The target is an aspartyl protease from the TACK group.

Target sequence: MGHVRVKTVFYNAVDYVRWVSGELPETSVRRVKADSLVDTGATYPALPRDIIGKLGLVFLREVEGEVAGGRAKLTLYGLAIVQIEDRIAECPVIGRPEGTTPIVGVVVLEQMGFRVDPVTGRLVKGLPLML

Starting minibinder sequence: SKMREPSKEEIKEIVREIHKEDPEAARQLKEAGLSEEEIVERLTFLWRKYTKPVKGRELLIRIFKLLIKALLASLQ

Co-folded model of the target and the binder:
């Protein structure tokens, strides 16, 4: 479960919207590609601060969360757009130390229609047409 | 074709339009204790800090939808 990786693209959400509406060229869109870890215990994506800086995300608030070693104050930034394959979601992100691997959480994955297979631990597309 | 920056009056009109179509966002901001004027002030700040002028009202509305989400995240 903690070893599952997925190809992701993170965008500045305002840049993305301006791009898809034709007001910003693609080369000006702040984005970062990553091979992110899937963490079913995480609510928001977590990005290292160097990536947050490259994306130009803004401080939103401090939150209290559970981490290894107990409870800690976490810093929330946003908004980002996360893309996996052909699907996107708008979300805030948690800051991580520089050089750490980006993390995507189950809430964002489910918003994008992905599920984690409980038997294999693999990421699978949801069943939007299970009529 | 011309890039423009919205006035506070225009921002207020846009916020009202967004809230008409998304009453849950309006409810969440009201529960956070923000008056309409406080919402407009905070959105104006976010706009000036992180946005450039845009063409046309439709893109302006799309951007303010994002800024409202950012505002909500910053409150909770």
């Amino acid at each position: 479960m903690g070893h599952v990786r997925v190809k992701t693209v993170f965008y500045n959400a305002v840049d993305y919207v301006r791009w898809v509406s034709g007001e910003l060229p693609e080369t000006s869109v702040r984005r970062v590609k990553a091979d992110s870890l899937v963490d079913t215990g995480a609510t928001y994506p977590a990005l290292p601060r160097d990536i947050i800086g490259k994306l130009g995300l803004v401080f939103l608030r401090e939150v209290e969360g559970e981490v290894a070693g107990g409870r800690a104050k976490l810093t929330l930034y946003g908004l980002a757009i996360v893309q996996i394959e052909d699907r996107i979601a708008e979300c805030p992100v948690i800051g991580r130390p520089e050089g750490t691997t980006p993390i995507v959480g189950v809430v964002v994955l489910e918003q994008m229609g992905f599920r984690v297979d409980p038997v294999t631990g693999r990421l699978v597309k949801g069943l939007p047409l299970m009529l | 074709s011309k890039m423009r920056e919205p006035s506070k009056e225009e921002i207020k009109e846009i916020v009202r339009e967004i809230h008409k179509e998304d009453p849950e966002a309006a409810r969440q901001l009201k529960e956070a204790g923000l008056s309409e004027e406080e919402i407009v002030e905070r959105l104006t700040f976010l706009w000036r800090k992180y946005t450039k002028p845009v063409k046309g009202r439709e893109l302006l509305i799309r951007i303010f939808k994002l800024l409202i989400k950012a505002l909500l995240a910053s409150l909770q």

All structures and binding outcomes described here are computed predictions, not measurements.

## Trial 1: K49Q/A73I

Introducing K49Q/A73I into the starting binder raises its predicted affinity for the target. In binder helix 4, A73 only grazes target L60, R61 and L76, whereas the larger isoleucine packs against target L60 and P92. In helix 3, K49 has no steady contact, and the glutamine just reaches target V58. Binder K55 stops packing against target E23. Better nonpolar packing at position 73 is a plausible source of the gain, although the two mutations are not separated here. This variant becomes the reference, the design on which further mutations are made.

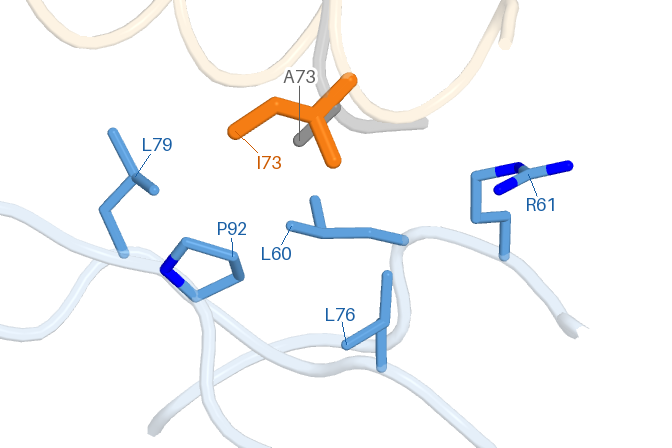
A73I near target L60, R61, L76, L79 and P92, with the old side chain in gray, the new one in orange and target residues in blue. Dashes in these pictures mark polar contacts in a single prediction; the discussion ignores those that don't recur across predictions.

## Trial 2: A70K/Q76Y

The sequence containing A70K/Q76Y is predicted to bind the target far more loosely. In the reference, A70 in helix 4 rests against target L79, and the binder's terminal Q76 makes a backbone hydrogen bond to target R61. The variant cannot be placed reliably on the target, so its contacts are unknown. A long, charged lysine probably fits poorly where a methyl group meets a leucine, but the tyrosine may also contribute. Neither mutation is kept.

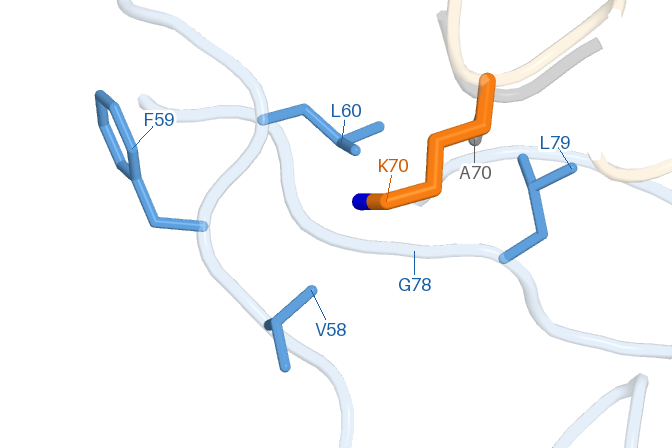
A70K with target V58, F59, L60, G78 and L79.

## Trial 3: Q49M/L59N

Following Q49M/L59N, the modelled complex is less stable. Binder Q49 lightly touches target V58 in the reference, while L59 in helix 4 lies against target V17, R18 and E23. The variant's binding position is uncertain. Leucine can cover both a valine and the carbon portions of charged side chains, a role that polar asparagine may fill less well, though the methionine's share of the loss is unknown. The reference is unchanged.

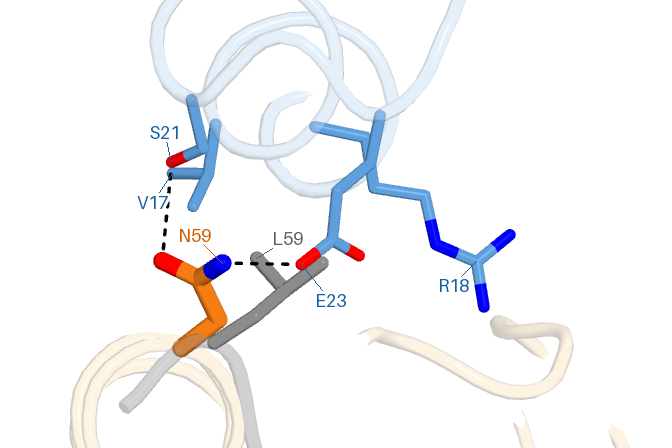
L59N with target V17, R18, S21 and E23.

## Trial 4: K52W/L66V

Our model suggests that K52W/L66V hinders recognition of the target. Binder loop residue K52 originally just brushes target R18, whereas L66 in helix 4 sits against target A13, V14, V17 and E90. No dependable arrangement emerges for the variant. The shorter valine may fail to span this largely nonpolar patch, and it is less favorable in a helix, but the bulky tryptophan could carry its own cost. Both mutations are discarded.

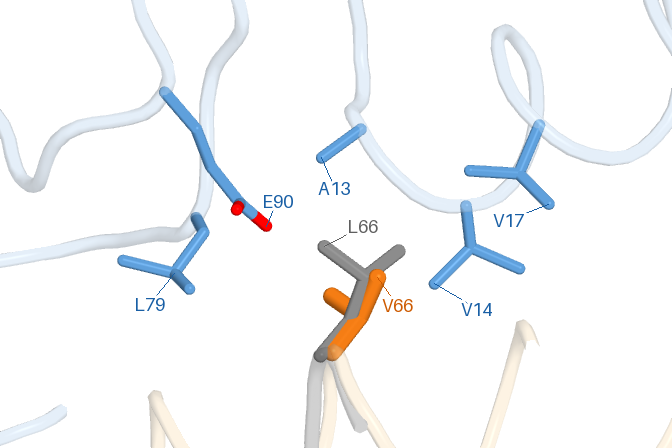
L66V with target A13, V14, V17, L79 and E90.

## Trial 5: K55D/L59S

Against the target, the K55D/L59S variant is predicted to perform far worse than the reference. Both original residues meet target E23: binder loop residue K55 through a backbone hydrogen bond, and L59 through packing that extends to target V17 and R18. The new contacts cannot be assigned with confidence. Aspartate could repel the nearby glutamate, and serine removes most of the leucine's nonpolar surface, so either change may be responsible. The reference is retained.

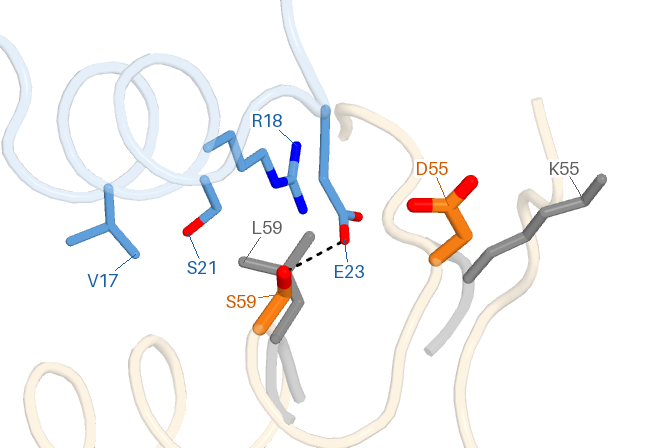
K55D and L59S with target V17, R18, S21 and E23.

## Trial 6: H19L/L46F

H19L/L46F is expected to strengthen the complex with the target. L46 in binder helix 3 makes no steady contact, but phenylalanine packs against target V58 and L60, nonpolar strand residues well suited to an aromatic ring. Binder V54 also gains contact with target E23. Position 19 in helix 1 has no steady target contact before or after. The ring offers the more direct explanation, although an effect of L19 on the binder's fold cannot be excluded. Both mutations enter the reference.

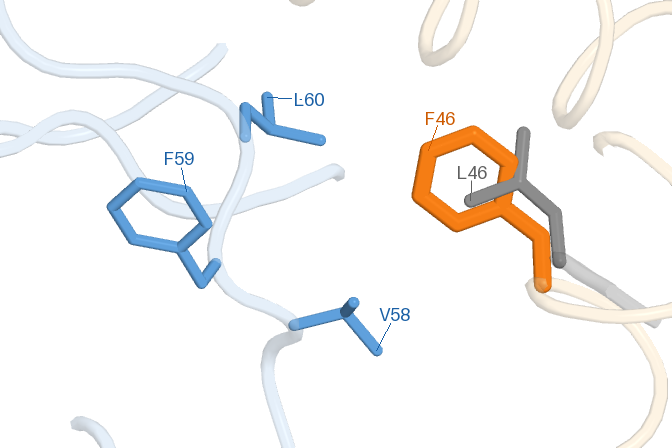
L46F with target V58, F59 and L60.

## Trial 7: Y50F

Introducing Y50F into the binder lowers its predicted affinity. This helix 3 position packs against target V14 with either ring, and the only chemical difference is the hydroxyl group. In the variant, binder K52 lies close to target R18 and R30, bringing positive charges together. The hydroxyl may therefore help hold this region in an arrangement that avoids repulsion. Tyrosine stays in the reference.

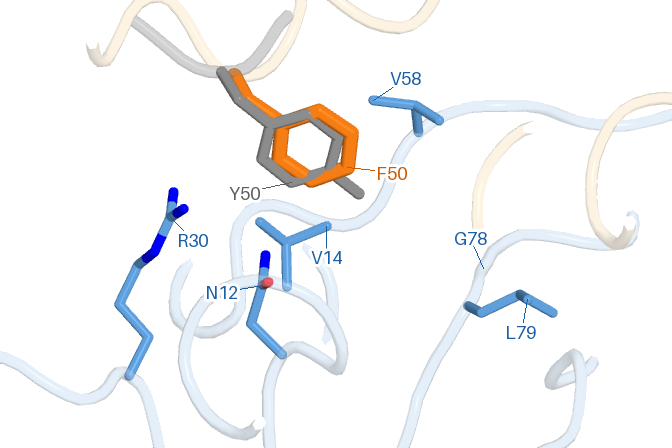
Y50F with target N12, V14, R30, V58, G78 and L79.

## Trial 8: W47F/I73A

The sequence containing W47F/I73A is predicted to bind more loosely. Position 47 in binder helix 3 has no steady target contact with either side chain. Alanine at position 73 keeps the contact with target P92 but loses target L60, instead packing against target Y44 and forming a backbone hydrogen bond to it. Binder F46 also loses target V58, and binder V54 loses target R18 and E23. These scattered changes suggest a shift of the binder on the target. The result is consistent with a useful role for I73, without isolating it, and neither mutation is carried forward.

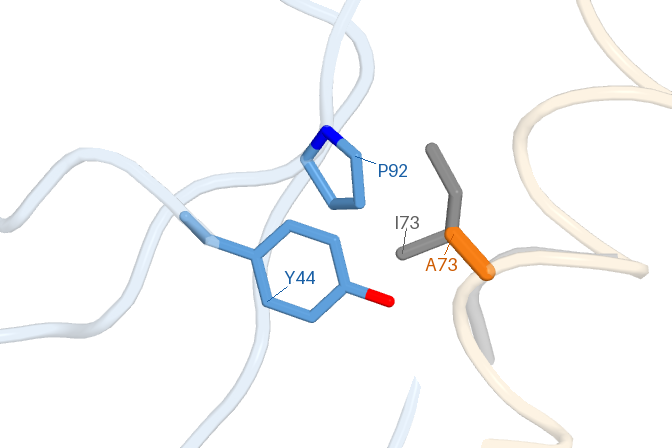
I73A with target Y44 and P92, the old binder being superimposed on the new pose.

## Trial 9: K52F/L59H

Following K52F/L59H, the computed complex is far less stable. In the reference, binder K52 has only glancing contact with target R18, while L59 covers target V17, R18 and E23. The variant has no reliable placement. Histidine is flatter and more polar than leucine and may match this surface poorly, but its effect cannot be separated from that of an aromatic ring in the loop. The reference stands.

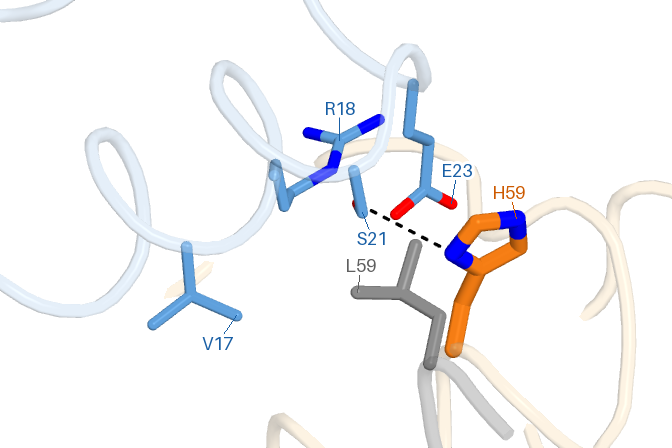
L59H with target V17, R18, S21 and E23.

## Trial 10: K52Y

Our model suggests that K52Y hinders recognition of the target. Like the lysine, the tyrosine only skims target R18. Nearby, binder V54 loses its packing against target R18 and E23, and a new hydrogen bond from binder R62 to target S21 apparently does not compensate. An aromatic residue here may disturb the loop, which could also account for part of the losses in trials 4 and 9. K52 is retained.

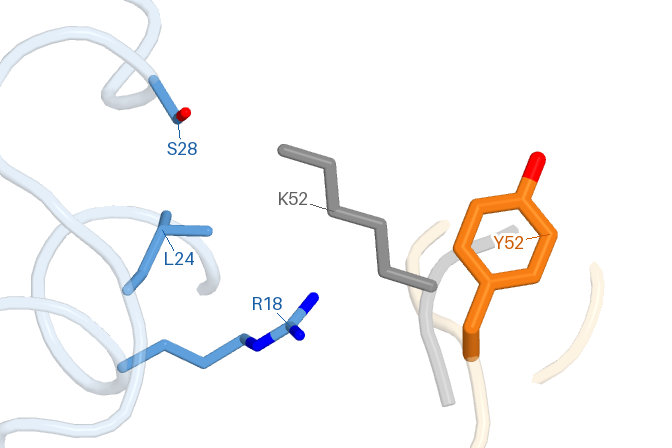
K52Y with target R18, L24 and S28.

## Trial 11: L59M/L66R

Against the target, the L59M/L66R variant is predicted to perform far worse than the reference. The two binder leucines share target V17, with L59 also meeting target R18 and E23, and L66 meeting target A13, V14 and E90. The variant's contacts are uncertain. Although arginine could in principle pair with E90, placing its charge against the nonpolar residues is probably costly. Methionine remains hydrophobic but is more flexible than leucine and may add to the loss. Neither mutation is kept.

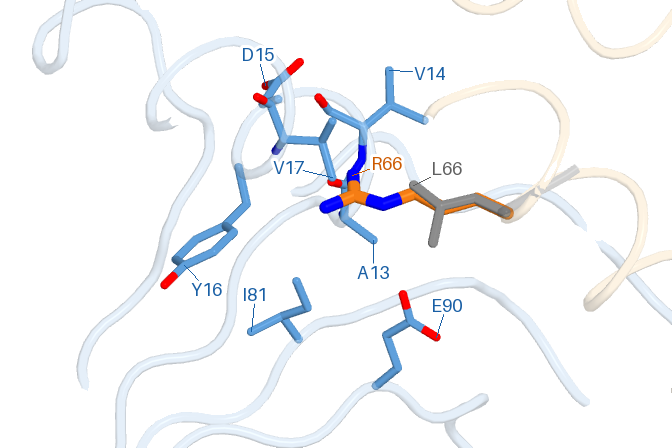
L66R with target A13, V14, D15, Y16, V17, I81 and E90, the variant being superimposed on the earlier design's pose.

## Trial 12: M3V/A70I

M3V/A70I is expected to weaken the complex greatly. M3, in the binder's N-terminal loop, scarcely reaches target E23 in the reference, while A70 sits against target L79. No trustworthy bound structure is obtained for the variant. Isoleucine preserves nonpolar character, so this result and trial 2 together suggest that position 70 has little room for a larger side chain, though each includes a second mutation. The reference is unchanged.

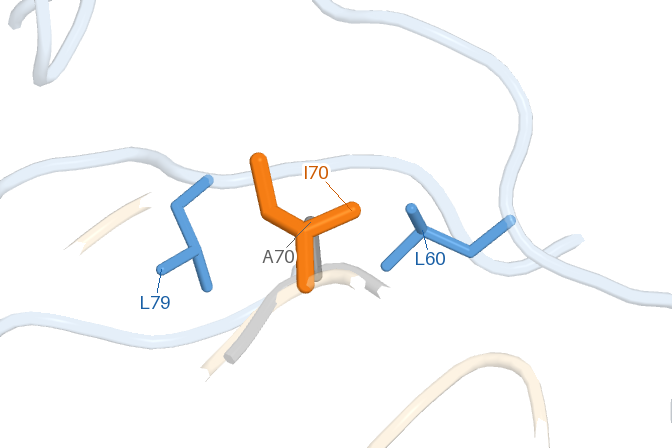
A70I with target L60 and L79.

## Trial 13: K52Q/L66P

Introducing K52Q/L66P sharply lowers the predicted affinity. The mutations replace a binder lysine that grazes target R18 and the leucine that packs against target A13, V14, V17 and E90. Where the variant would sit is unclear. Proline lacks the backbone amide hydrogen needed within a helix, so it probably distorts helix 4 as well as removing the leucine's packing. The glutamine's contribution is unresolved, and both mutations are dropped.

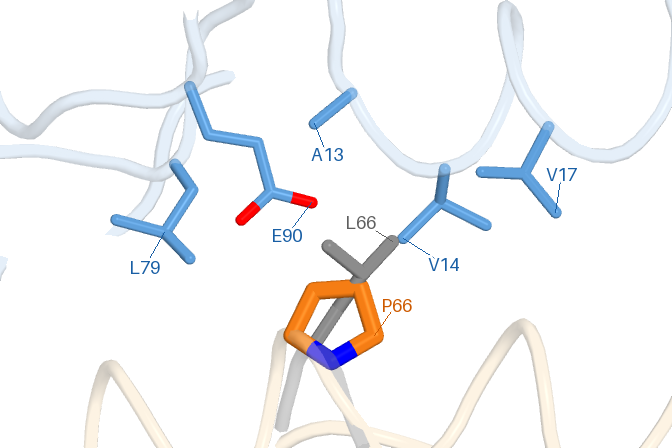
L66P with target A13, V14, V17, L79 and E90, the variant being overlaid on the earlier design's pose.

## Trial 14: Q49V/I63M

The sequence containing Q49V/I63M is predicted to bind much more loosely. In the current reference, binder Q49 packs against target V58, and I63 in helix 4 against target V14. The variant yields no reliable contacts to explain so large a loss. Valine has less reach than glutamine, and flexible methionine may not reproduce the branched shape of isoleucine, but both explanations are tentative. The reference is retained.

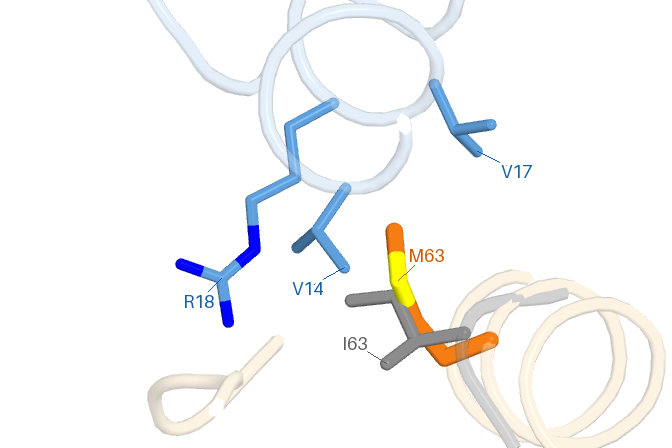
I63M with target V14, V17 and R18.

## Trial 15: W47Y

Following W47Y, the modelled complex is far more stable. Neither residue at this helix 3 position makes steady contact with the target. However, binder Y50 gains a backbone hydrogen bond to target R30, and binder T51 gains a hydrogen bond to target R18, while the backbone bond from binder K55 to target E23 is lost. The benefit appears indirect: tyrosine may let the end of helix 3 and the following loop settle more favorably against the two arginines. Y47 joins the reference.

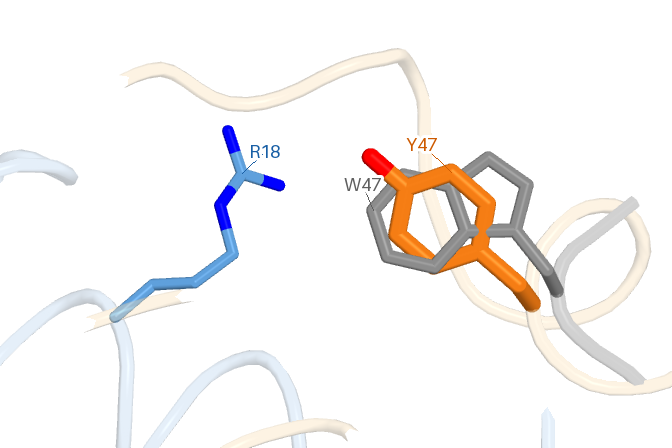
W47Y with target R18.

## Trial 16: M3P/K65R

Our model suggests that M3P/K65R enhances recognition of the target. Neither binder position has a steady target contact before or after mutation, so the contacts do not explain the gain. Proline might restrict the N-terminal loop, and arginine might support helix 4 while keeping its positive charge. Both mutations are carried forward.

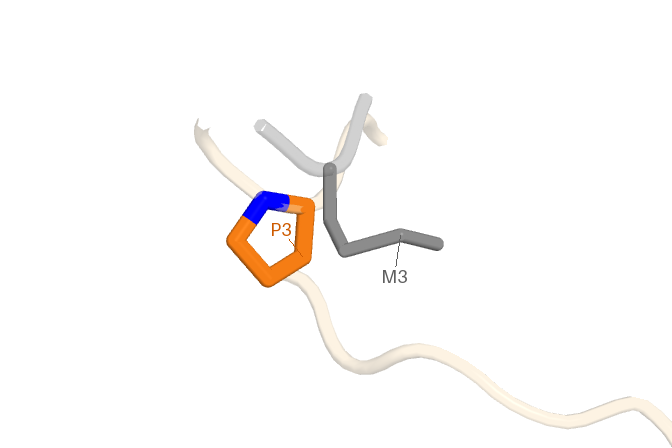
M3P, with no target residue close enough to be drawn.

## Final design and target preferences

The best design overall is the trial 16 variant, which carries M3P/H19L/L46F/W47Y/K49Q/K65R/A73I. Its predicted binding is far better than that of the starting design, and its interface is modelled with confidence.

Final sequence: SKPREPSKEEIKEIVREILKEDPEAARQLKEAGLSEEEIVERLTFFYRQYTKPVKGRELLIRIFRLLIKALLISLQ

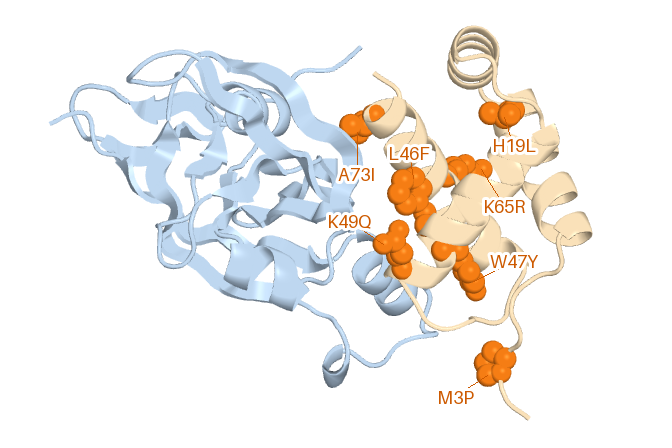
The whole final complex, with the target in pale blue, the binder in pale orange and side chains that differ from the start as orange spheres.

The predictions favor a closely fitted nonpolar face on binder helix 4. L59, I63 and L66 cover the target helix around V14 and V17, a small A70 meets target L79, and a larger I73 reaches target L60 and P92. Alongside these, binder R62 packs against target V17, S74 against target L60, K69 forms a salt bridge with target E90, and Q76 makes a backbone hydrogen bond to target R61. None of these supporting residues is tested alone.

On helix 3 and the adjoining loop, the predictions favor aromatic F46 against target V58 and L60, Q49 against target V58, and tyrosine at positions 47 and 50. Y47 seems to act indirectly, whereas Y50 hydrogen-bonds to the backbone of target G78 and L79 in the final model, a plausible reason to keep its hydroxyl. Binder T51 and V54 both engage target R18, by hydrogen bonding and packing respectively.

Single mutations argue against phenylalanine at binder position 50 and tyrosine at 52. Less certainly, because the evidence comes from paired mutations, the predictions favor avoiding polar residues at 59, methionine at 63, shorter, charged or helix-breaking residues at 66, added bulk at 70 and a return to alanine at 73.